# Side-chain recognition between a minibinder and a metal-dependent transcriptional regulator

The target is a metal-dependent transcriptional regulator from Eubacteriales, or possibly one domain of it. Its site is a largely helical surface where aromatic and aliphatic side chains lie among charged ones.

Target sequence: MLQKGADFIFKTQKAYDLERTNTITFAMEDYIEMIYRTNKENIKITELAKLLNIKSSSVSKMIEKLKDLNLVEKEKYGEINLTYDGKNLGNYLLKRHNILCKFFNKINNKNNLYLVEQIEHFFDKETIESIEKFLKRMEEKND

Starting 64-residue minibinder: LRFLRRDEASSSRRPYLRVELTDFVAALFYFFPDDDSPDVPKILRKLLDIADFLRDVIRRHRRD

This is the structural model for those sequences.
């Protein structure tokens, strides 16, 4: 909530715009998270294709979609970088992944990486915040 | 949608994912019954929604 009061029209338009652009697919999330995890600037498409174990042509097509969403930008020689929005999304996606791994581990004392990788895309930000609060309370009890 | 990876694409794994999620719901009830925070019901609802989604996907595959 960046604005209050008489901004109902702007708030309504903002919500409408998010609904129209809320087309970030699970595959797009995996791309953004992978790019973010590299902690590198100016990543080559061929390098990203190796990391994802897919064809460079598939990566190139996805990068164009991510560019249209203003999540990545292309540099001089076709190298890619996350935009400000791309970095924010990547940071969140990595946080979500880690919170879920910690959560399921707390419950069953096992490594649940496969489960987390399969279901993490279904968790909205509000639910992840609830899980983080739960984990914090559990850590405080053990201390 | 997610990337195709060899170990992630098997549809035979989806029934196990649903059972795992319902086991976590049960574990939350048994291990943390006195946590009155509104966070727990929200978490439980999300886990159950995912489990229901996986069940519906499995049913569509079996009908075909």
């Amino acid at each position: 909530m960046l604005q209050k009061g008489a901004d109902f029209i702007f708030k309504t338009q903002k919500a409408y715009d998010l609904e129209r652009t809320n087309t970030i697919t699970f595959a797009m999330e995996d791309y953004i998270e992978m790019i973010y995890r590299t902690n590198k600037e100016n990543i080559k498409i061929t390098e990203l294709a190796k990391l994802l174990n897919i064809k460079s042509s598939s990566v190139s097509k996805m990068i164009e979609k991510l560019k249209d969403l203003n999540l990545v930008e292309k540099e001089k020689y076709g190298e890619i970088n996350l935009t400000y929005d791309g970095k924010n999304l990547g940071n969140y996606l990595l946080k979500r992944h880690n919170i879920l791994c910690k959560f399921f581990n707390k419950i069953n004392n096992k490594n649940n990486l496969y489960l987390v990788e399969q279901i993490e895309h279904f968790f909205d930000k509000e639910t992840i915040e609830s899980i983080e609060k739960f984990l914090k309370r559990m850590e405080e009890k053990n201390d | 949608l997610r990337f195709l990876r060899r170990d992630e694409a098997s549809s035979s794994r989806r029934p196990y994912l649903r059972v795992e999620l319902t086991d976590f719901v049960a574990a939350l009830f048994y291990f943390f019954p006195d946590d009155d925070s509104p966070d727990v019901p929200k978490i439980l609802r999300k886990l159950l929604d995912i489990a229901d989604f996986l069940r519906d996907v499995i049913r569509r595959h079996r009908r075909d």

The binder's first helix lies against target residues including Ile107, Tyr114 and Leu115, and its second against Phe122, Phe123 and Phe134. The connecting loop reaches target Arg137. All structures and effects on binding here are computed predictions, not measurements.

## 1. p.Arg13Trp/p.Leu17Tyr

After p.Arg13Trp/p.Leu17Tyr, the binder is predicted to hold the target far more loosely than the starting design does. In the first helix, Arg13 originally rests on target Tyr114, and Leu17 on target Tyr114, Leu115 and Gln118. Two bulky rings may crowd this patch, although the mutant cannot be placed reliably.

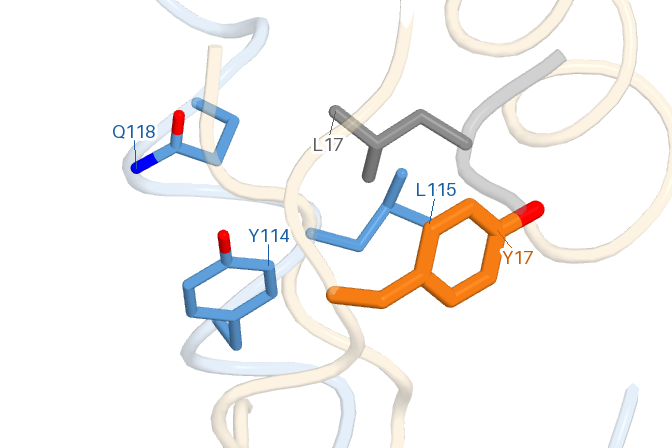
Binder p.Leu17Tyr is overlaid on the earlier pose, with the old side chain gray, the new one orange, and target Tyr114, Leu115 and Gln118 blue. Dashes in these pictures mark polar contacts in a single prediction; the text counts only contacts that most of the models share.

## 2. p.Arg5Glu/p.Ser37Leu/p.Val40Ile

The p.Arg5Glu/p.Ser37Leu/p.Val40Ile mutant's predicted engagement with the target fades sharply, leaving no dependable pose. Beforehand, binder Arg5 only grazes the target, loop residue Ser37 hydrogen-bonds to target Arg137, and Val40 in the second helix meets target Phe134. Leucine removes a hydrogen-bonding hydroxyl and isoleucine adds bulk; either could contribute.

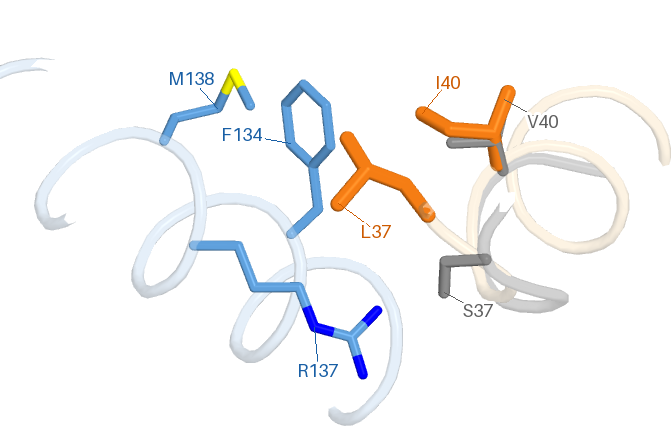
Binder p.Ser37Leu/p.Val40Ile is shown with target Phe134, Arg137 and Met138.

## 3. p.Phe3Trp/p.Leu17Ile

The p.Phe3Trp/p.Leu17Ile mutant is computed to bind much like the starting design, which is retained. In the opening loop, Trp3 keeps the phenylalanine's contact with target Asp30 but loses target Leu52 and Ile54. Binder Ile17 preserves the leucine's partners, suggesting that either aliphatic shape fits. The pose shifts, and binder Ile43 leaves target Phe134.

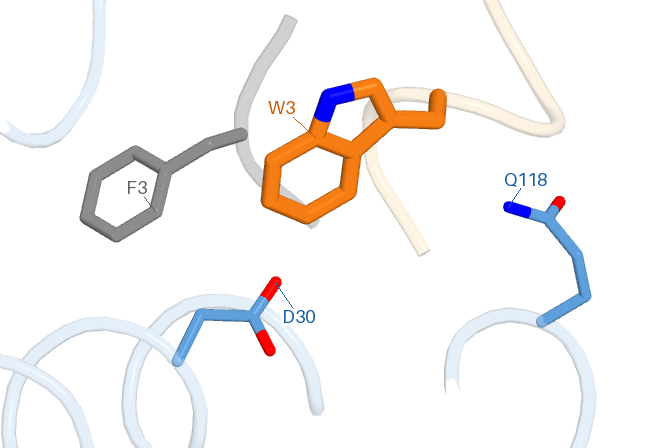
Binder p.Phe3Trp appears with target Asp30 and Gln118, the old binder overlaid on the new pose.

## 4. p.Arg6His/p.Leu21Met

With p.Arg6His/p.Leu21Met, the binder is expected to grip far more loosely than the starting design. Loop residue Arg6 has no stable partner, and Leu21 in the first helix only brushes target Leu115 and Ile119. These sparse contacts do not explain why the mutant lacks a credible pose.

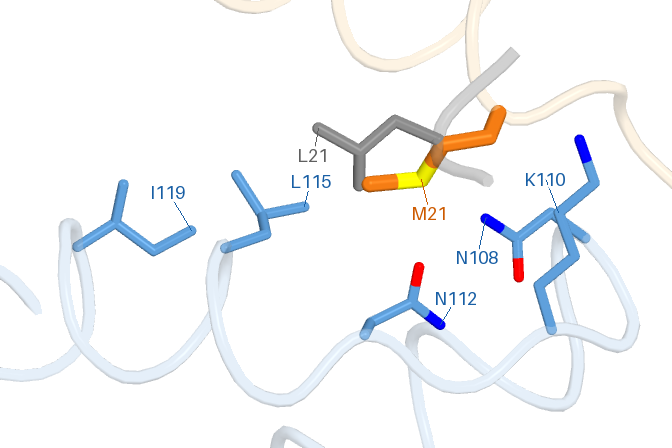
Binder p.Leu21Met is drawn with nearby target residues, including Leu115 and Ile119.

## 5. p.Glu20Gln/p.Asp23Glu

Modelled engagement likely intensifies with p.Glu20Gln/p.Asp23Glu, and both mutations are carried forward in the best design so far. In the first helix, Glu20 skims target Leu115, while Gln20 skims both it and target Asn112. Binder position 23 makes no lasting contact in either form. Removing a charge beside a hydrophobic patch may help, but the pose shifts and neither mutation is tested alone.

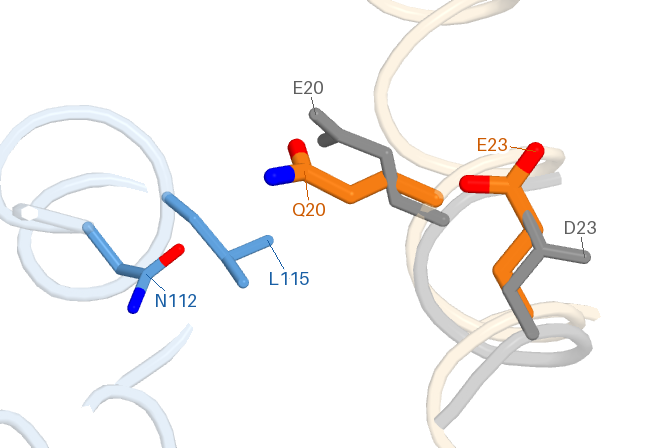
Binder p.Glu20Gln/p.Asp23Glu is shown with target Asn112 and Leu115.

## 6. p.Phe24Tyr/p.Asp39Tyr

The p.Phe24Tyr/p.Asp39Tyr mutant is predicted to be a far weaker binder than the best design so far, with no reliable placement. Phe24, in the first helix, nestles among target Phe104, Ile107, Asn108 and Leu115, where an added hydroxyl may be costly to bury. Asp39, in the second, hydrogen-bonds to target Ser130 and forms a salt bridge with target Arg137, which tyrosine cannot reproduce.

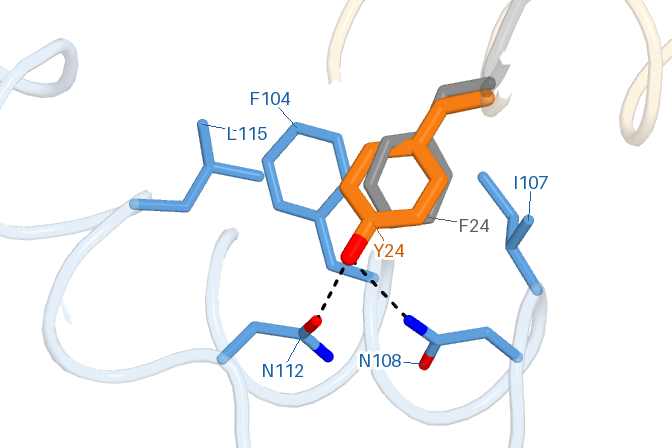
Binder p.Phe24Tyr appears among target Phe104, Ile107, Asn108, Asn112 and Leu115.

## 7. p.Leu4Lys/p.Ala9Glu/p.Arg13Lys

After p.Leu4Lys/p.Ala9Glu/p.Arg13Lys, the modelled binder holds on about as tightly as the best design so far, which stands. Unlike the leucine, Lys4 reaches the target in a shifted pose, forming salt bridges with its Asp30, Glu33 and Glu120. Binder position 9 stays unengaged, and Lys13 still meets target Tyr114. Exposed ion pairs on a loop may barely repay the cost of displacing water and ordering the chain.

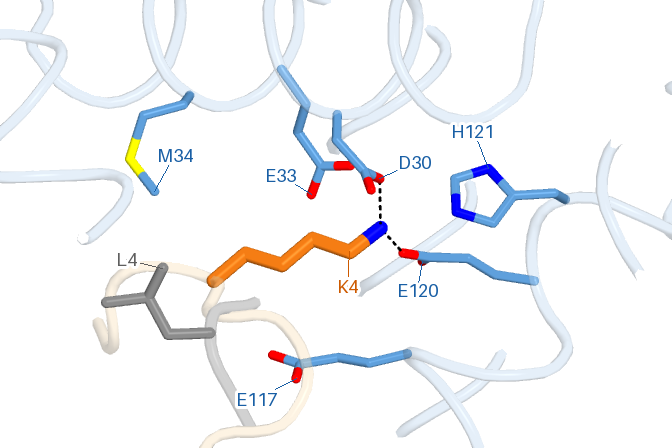
Binder p.Leu4Lys is shown near target Asp30, Glu33, Glu117 and Glu120, the old binder overlaid on the new pose.

## 8. p.Arg13Gln/p.Tyr16Arg

The p.Arg13Gln/p.Tyr16Arg mutant's computed engagement likely remains steady, and neither mutation is kept. Binder Gln13 only grazes target Tyr114, against which the longer arginine lies, while position 16 stays free of lasting contacts. As the pose shifts, binder Phe53 gains target Leu2. Close packing at position 13 therefore seems dispensable, unless that gain compensates.

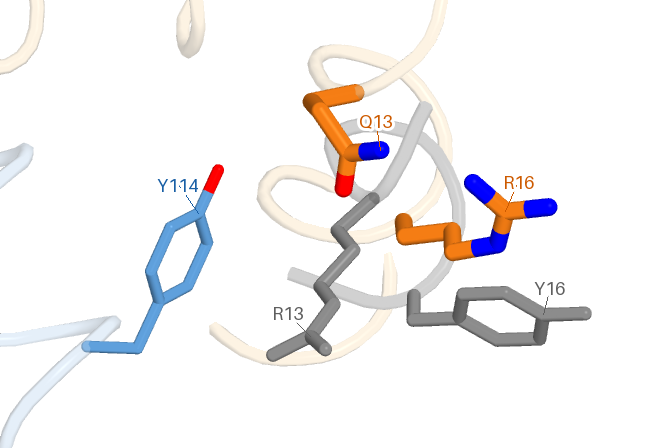
Binder p.Arg13Gln/p.Tyr16Arg is drawn with target Tyr114.

## 9. p.Arg13Leu/p.Phe24Gly/p.Ser37Lys

The p.Arg13Leu/p.Phe24Gly/p.Ser37Lys mutant is expected to bind far more weakly than the best design so far, and its pose is uncertain. Glycine removes the ring lying against target Phe104, Ile107 and Leu115 and may destabilize the first helix. However, binder Lys37 also puts positive charge near target Arg137, and Leu13 replaces a partner of target Tyr114, so the causes cannot be separated.

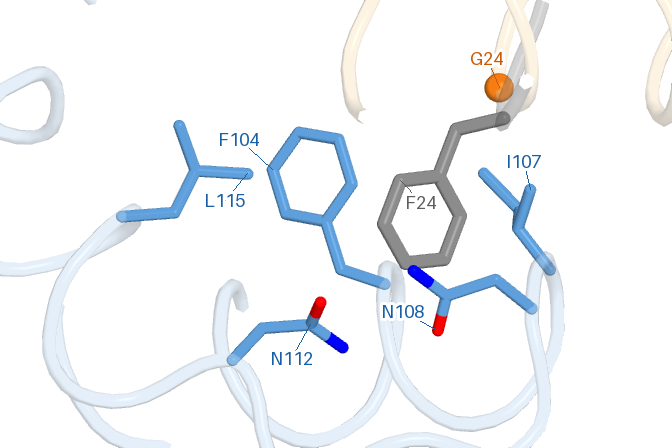
Binder p.Phe24Gly is shown with target Phe104, Ile107, Asn108, Asn112 and Leu115.

## 10. p.Arg5His/p.Phe24Asn

After p.Arg5His/p.Phe24Asn, the predicted hold is far looser than that of the best design so far, and no convincing pose emerges. Binder Arg5 has no persistent contact to lose, so suspicion falls on position 24. A small, polar asparagine is probably a poor substitute for a ring against target Phe104, Ile107 and Leu115.

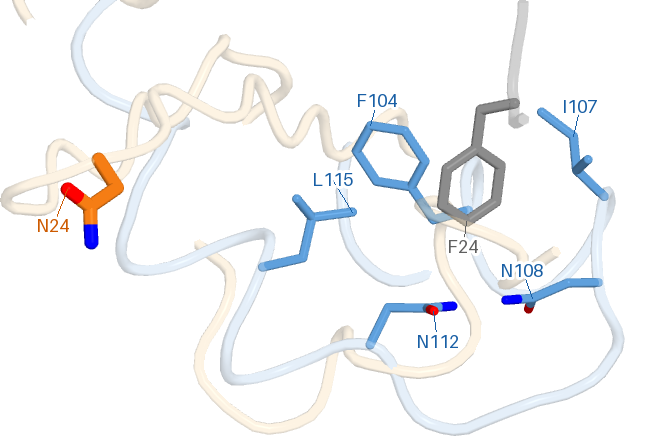
Binder p.Phe24Asn is overlaid on the earlier pose beside target Phe104, Ile107, Asn108 and Leu115.

## 11. p.Ala9Arg/p.Leu28Lys/p.Ile50Tyr

Computed engagement falls steeply with p.Ala9Arg/p.Leu28Lys/p.Ile50Tyr, and the binder cannot be positioned with confidence. Its Ala9 has no regular partner, but Leu28 in the first helix touches target Phe103, Ile107 and Phe134, and Ile50 in the second touches target Ile119, Phe122 and Phe123. Lysine may bury a charge in one hydrophobic patch, while tyrosine may overfill the other.

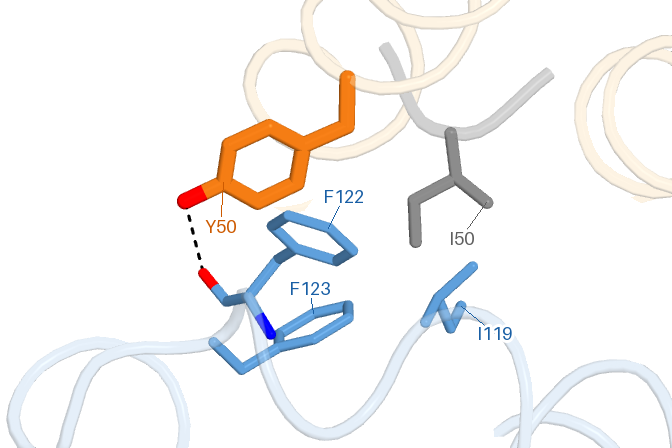
Binder p.Ile50Tyr appears with target Ile119, Phe122 and Phe123.

## 12. p.Arg2His/p.Ser10Lys/p.Ile43Leu

The p.Arg2His/p.Ser10Lys/p.Ile43Leu mutant is modelled as a far weaker binder than the best design so far, without a trustworthy pose. Of the replaced residues, only Ile43 in the second helix makes sustained contact, fitting among target Phe103, Ser130, Ile131 and Phe134. Leucine is similarly hydrophobic but branches farther from the backbone, so shape may matter here.

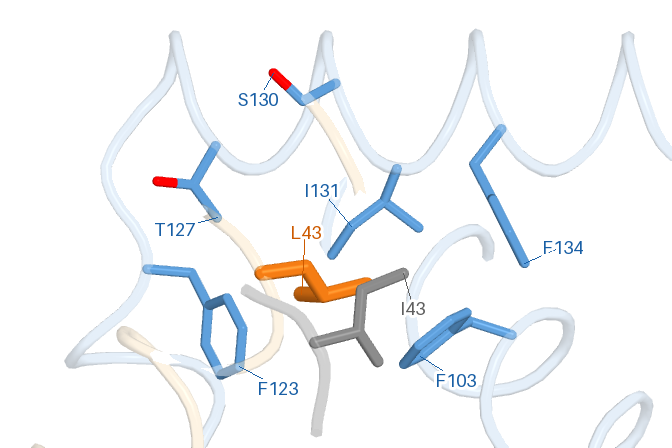
Binder p.Ile43Leu is drawn among target Phe103, Phe123, Thr127, Ser130, Ile131 and Phe134.

## 13. p.Arg5Gly/p.Arg13Lys/p.Leu28Ile

After p.Arg5Gly/p.Arg13Lys/p.Leu28Ile, the binder is predicted to hold on more tightly than the best design so far, and all three mutations are carried forward. Its position 5 remains unengaged, and Lys13 keeps the contact with target Tyr114. Binder Ile28 retains target Phe103 and Ile107 but gives up Phe134. The pose shifts, and binder Leu1 reaches target Met34. A more flexible loop or altered packing at position 28 could be responsible.

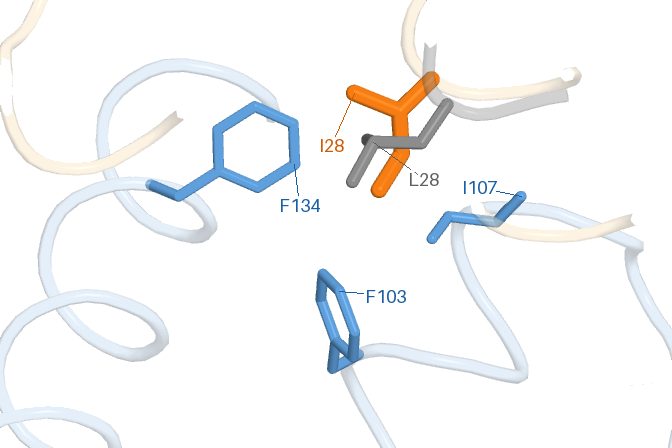
Binder p.Leu28Ile is shown with target Phe103, Ile107 and Phe134.

## 14. p.Arg2Met/p.Ala51Leu

The p.Arg2Met/p.Ala51Leu mutant's modelled engagement likely fades. In the best design so far, loop residue Arg2 forms a salt bridge with target Asp30 and a backbone hydrogen bond to target Glu117; methionine merely brushes both. That loss may contribute, even though binder Leu21 gains target Ile119. Position 51 in the second helix makes no firm contact in either form, but could act indirectly.

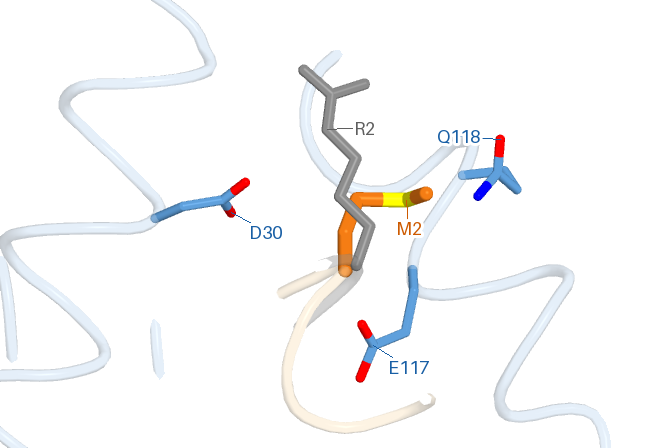
Binder p.Arg2Met appears with target Asp30, Glu117 and Gln118.

## 15. p.Gly5His/p.Ile43Leu

The p.Gly5His/p.Ile43Leu mutant is computed to be a far weaker binder than the best design so far. Binder His5 just reaches target Leu113, while Leu43 keeps target Phe103 and Ile131 but loses Ser130 and Phe134. Binder Asp39 also leaves target Lys133, and binder Lys46 loses its salt bridge to target Asp124. A second large decline involving Leu43 suggests that isoleucine seats this helix better.

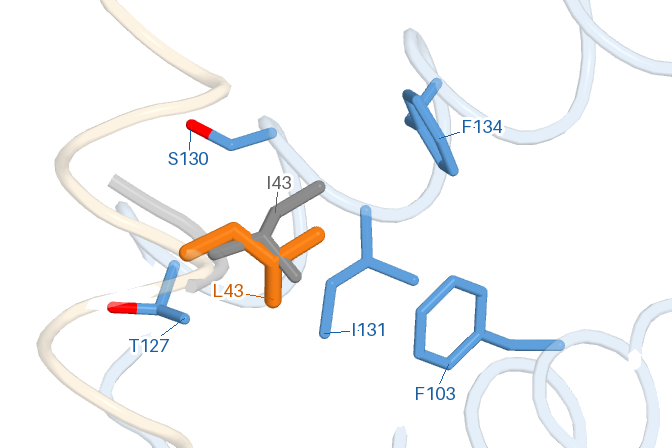
Binder p.Ile43Leu is shown with target Phe103, Thr127, Ser130, Ile131 and Phe134.

## 16. p.Ile28Leu/p.Asp52Asn/p.Arg59Leu

With p.Ile28Leu/p.Asp52Asn/p.Arg59Leu, the expected grip is looser than that of the best design so far. Binder Leu28 regains target Phe134, but the pose shifts and binder Leu1 parts from target Met34. Positions 52 and 59 in the second helix have no stable partners before or after. This hints that isoleucine suits position 28 better, without isolating its effect.

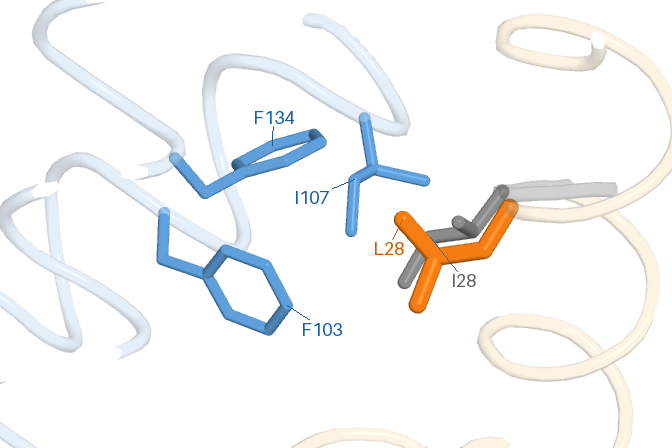
Binder p.Ile28Leu is drawn with target Phe103, Ile107 and Phe134.

## 17. p.Phe32Leu/p.Arg59Glu

Predicted engagement drops greatly with p.Phe32Leu/p.Arg59Glu. Phe32, in the connecting loop, lies against target Phe134 and Met138, whereas leucine holds neither, perhaps lacking the ring's reach and flat face. The pose moves, and the salt bridge from binder Lys46 to target Asp124 breaks. Binder position 59 stays off the interface, though its charge reversal could also matter.

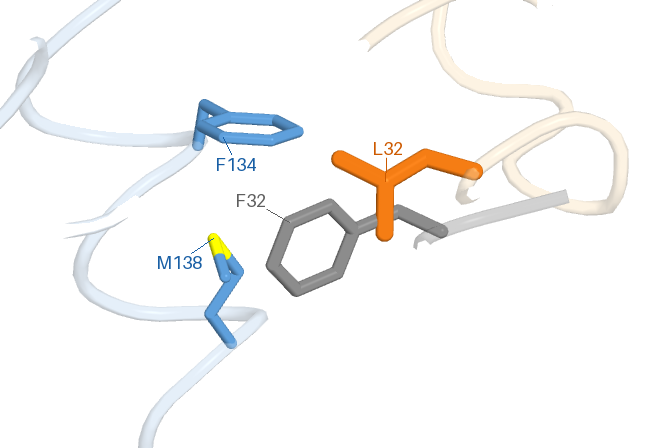
Binder p.Phe32Leu appears with target Phe134 and Met138.

## 18. p.Arg2Met/p.Lys46Arg

The p.Arg2Met/p.Lys46Arg mutant is essentially no different in predicted binding from the best design so far, which is retained. In the second helix, Arg46 reproduces the lysine's contacts with the target: a hydrogen bond to the Phe122 backbone, packing against Phe123 and Thr127, and a salt bridge with Asp124. Binder Met2 makes a backbone hydrogen bond to target Asp30 in place of the arginine's contacts, so that loop's salt bridge appears nonessential.

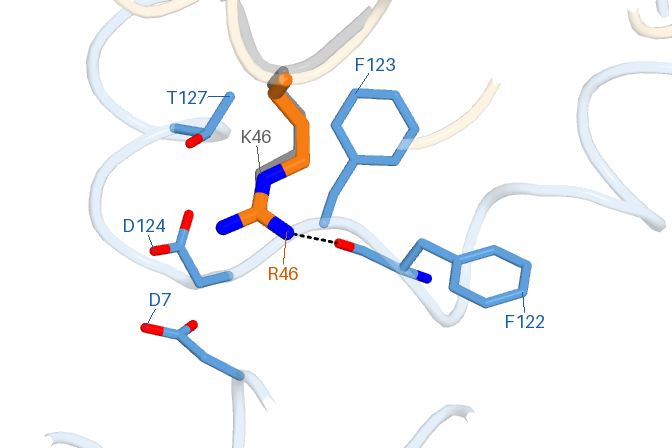
Binder p.Lys46Arg is shown with target Asp7, Phe122, Phe123, Asp124 and Thr127.

## 19. p.Arg2Met/p.Ser10Thr/p.Phe24Asn

After p.Arg2Met/p.Ser10Thr/p.Phe24Asn, the binder is computed to hold on far more loosely than the best design so far, with no settled pose. Its Met2 is tolerated in mutant 18, and Ser10 has no lasting contact. The likeliest cause is again the loss of the ring against target Phe104, Ile107, Asn108 and Leu115.

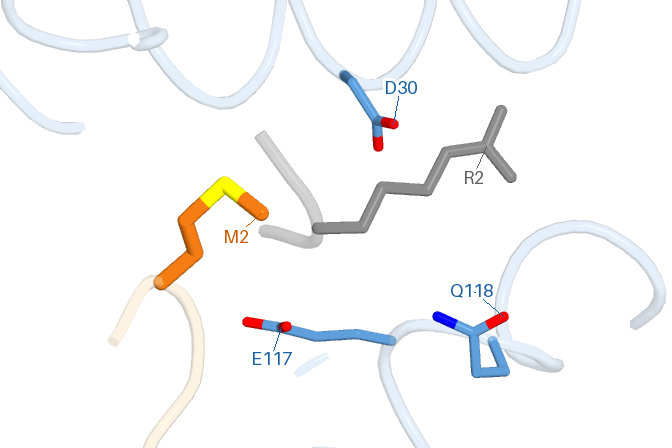
Binder p.Arg2Met is overlaid on the earlier pose beside target Asp30, Glu117 and Gln118.

## What the target asks of a binder

The best design overall is mutant 13, which carries p.Arg5Gly/p.Arg13Lys/p.Glu20Gln/p.Asp23Glu/p.Leu28Ile. Its interface is modelled with confidence, and its predicted binding is far better than that of the starting design.

Final sequence: LRFLGRDEASSSKRPYLRVQLTEFVAAIFYFFPDDDSPDVPKILRKLLDIADFLRDVIRRHRRD

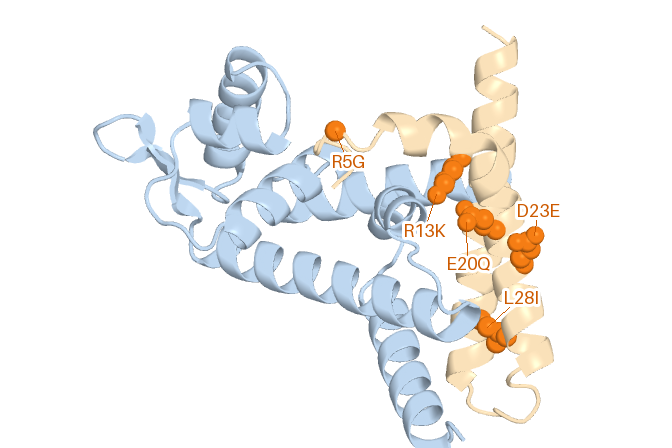
The whole complex shows the target in pale blue and the binder in pale orange, with side chains that differ from the start as orange spheres.

The predictions favor a closely fitted hydrophobic face. On the first helix, this means an aliphatic residue at 17 against target Tyr114 and Leu115, phenylalanine at 24 against target Phe104 and Ile107, and probably isoleucine at 28 against target Phe103. Loop residue Phe32 covers target Phe134 and Met138. On the second helix, Ile43 fits beside target Phe103 and Ile131, while binder Leu47, Ile50 and Phe53 together cover target Phe122 and Phe123.

Around this face, the favored designs keep complementary polar groups: binder Asp35, Ser37 and Asp39 beside target Arg137, and lysine or arginine at binder position 46 opposite target Asp124. Neutral glutamine at binder position 20 may help. Position 13 and the opening loop accept some variation, although extra salt bridges from that loop bring no evident gain.

Because every mutant combines changes, individual preferences remain inferences. With that caution, the predictions argue against glycine, asparagine or tyrosine at binder position 24, leucine at 32 or 43, lysine at 28, tyrosine at 17 or 50, and removal of the polar partners of target Arg137.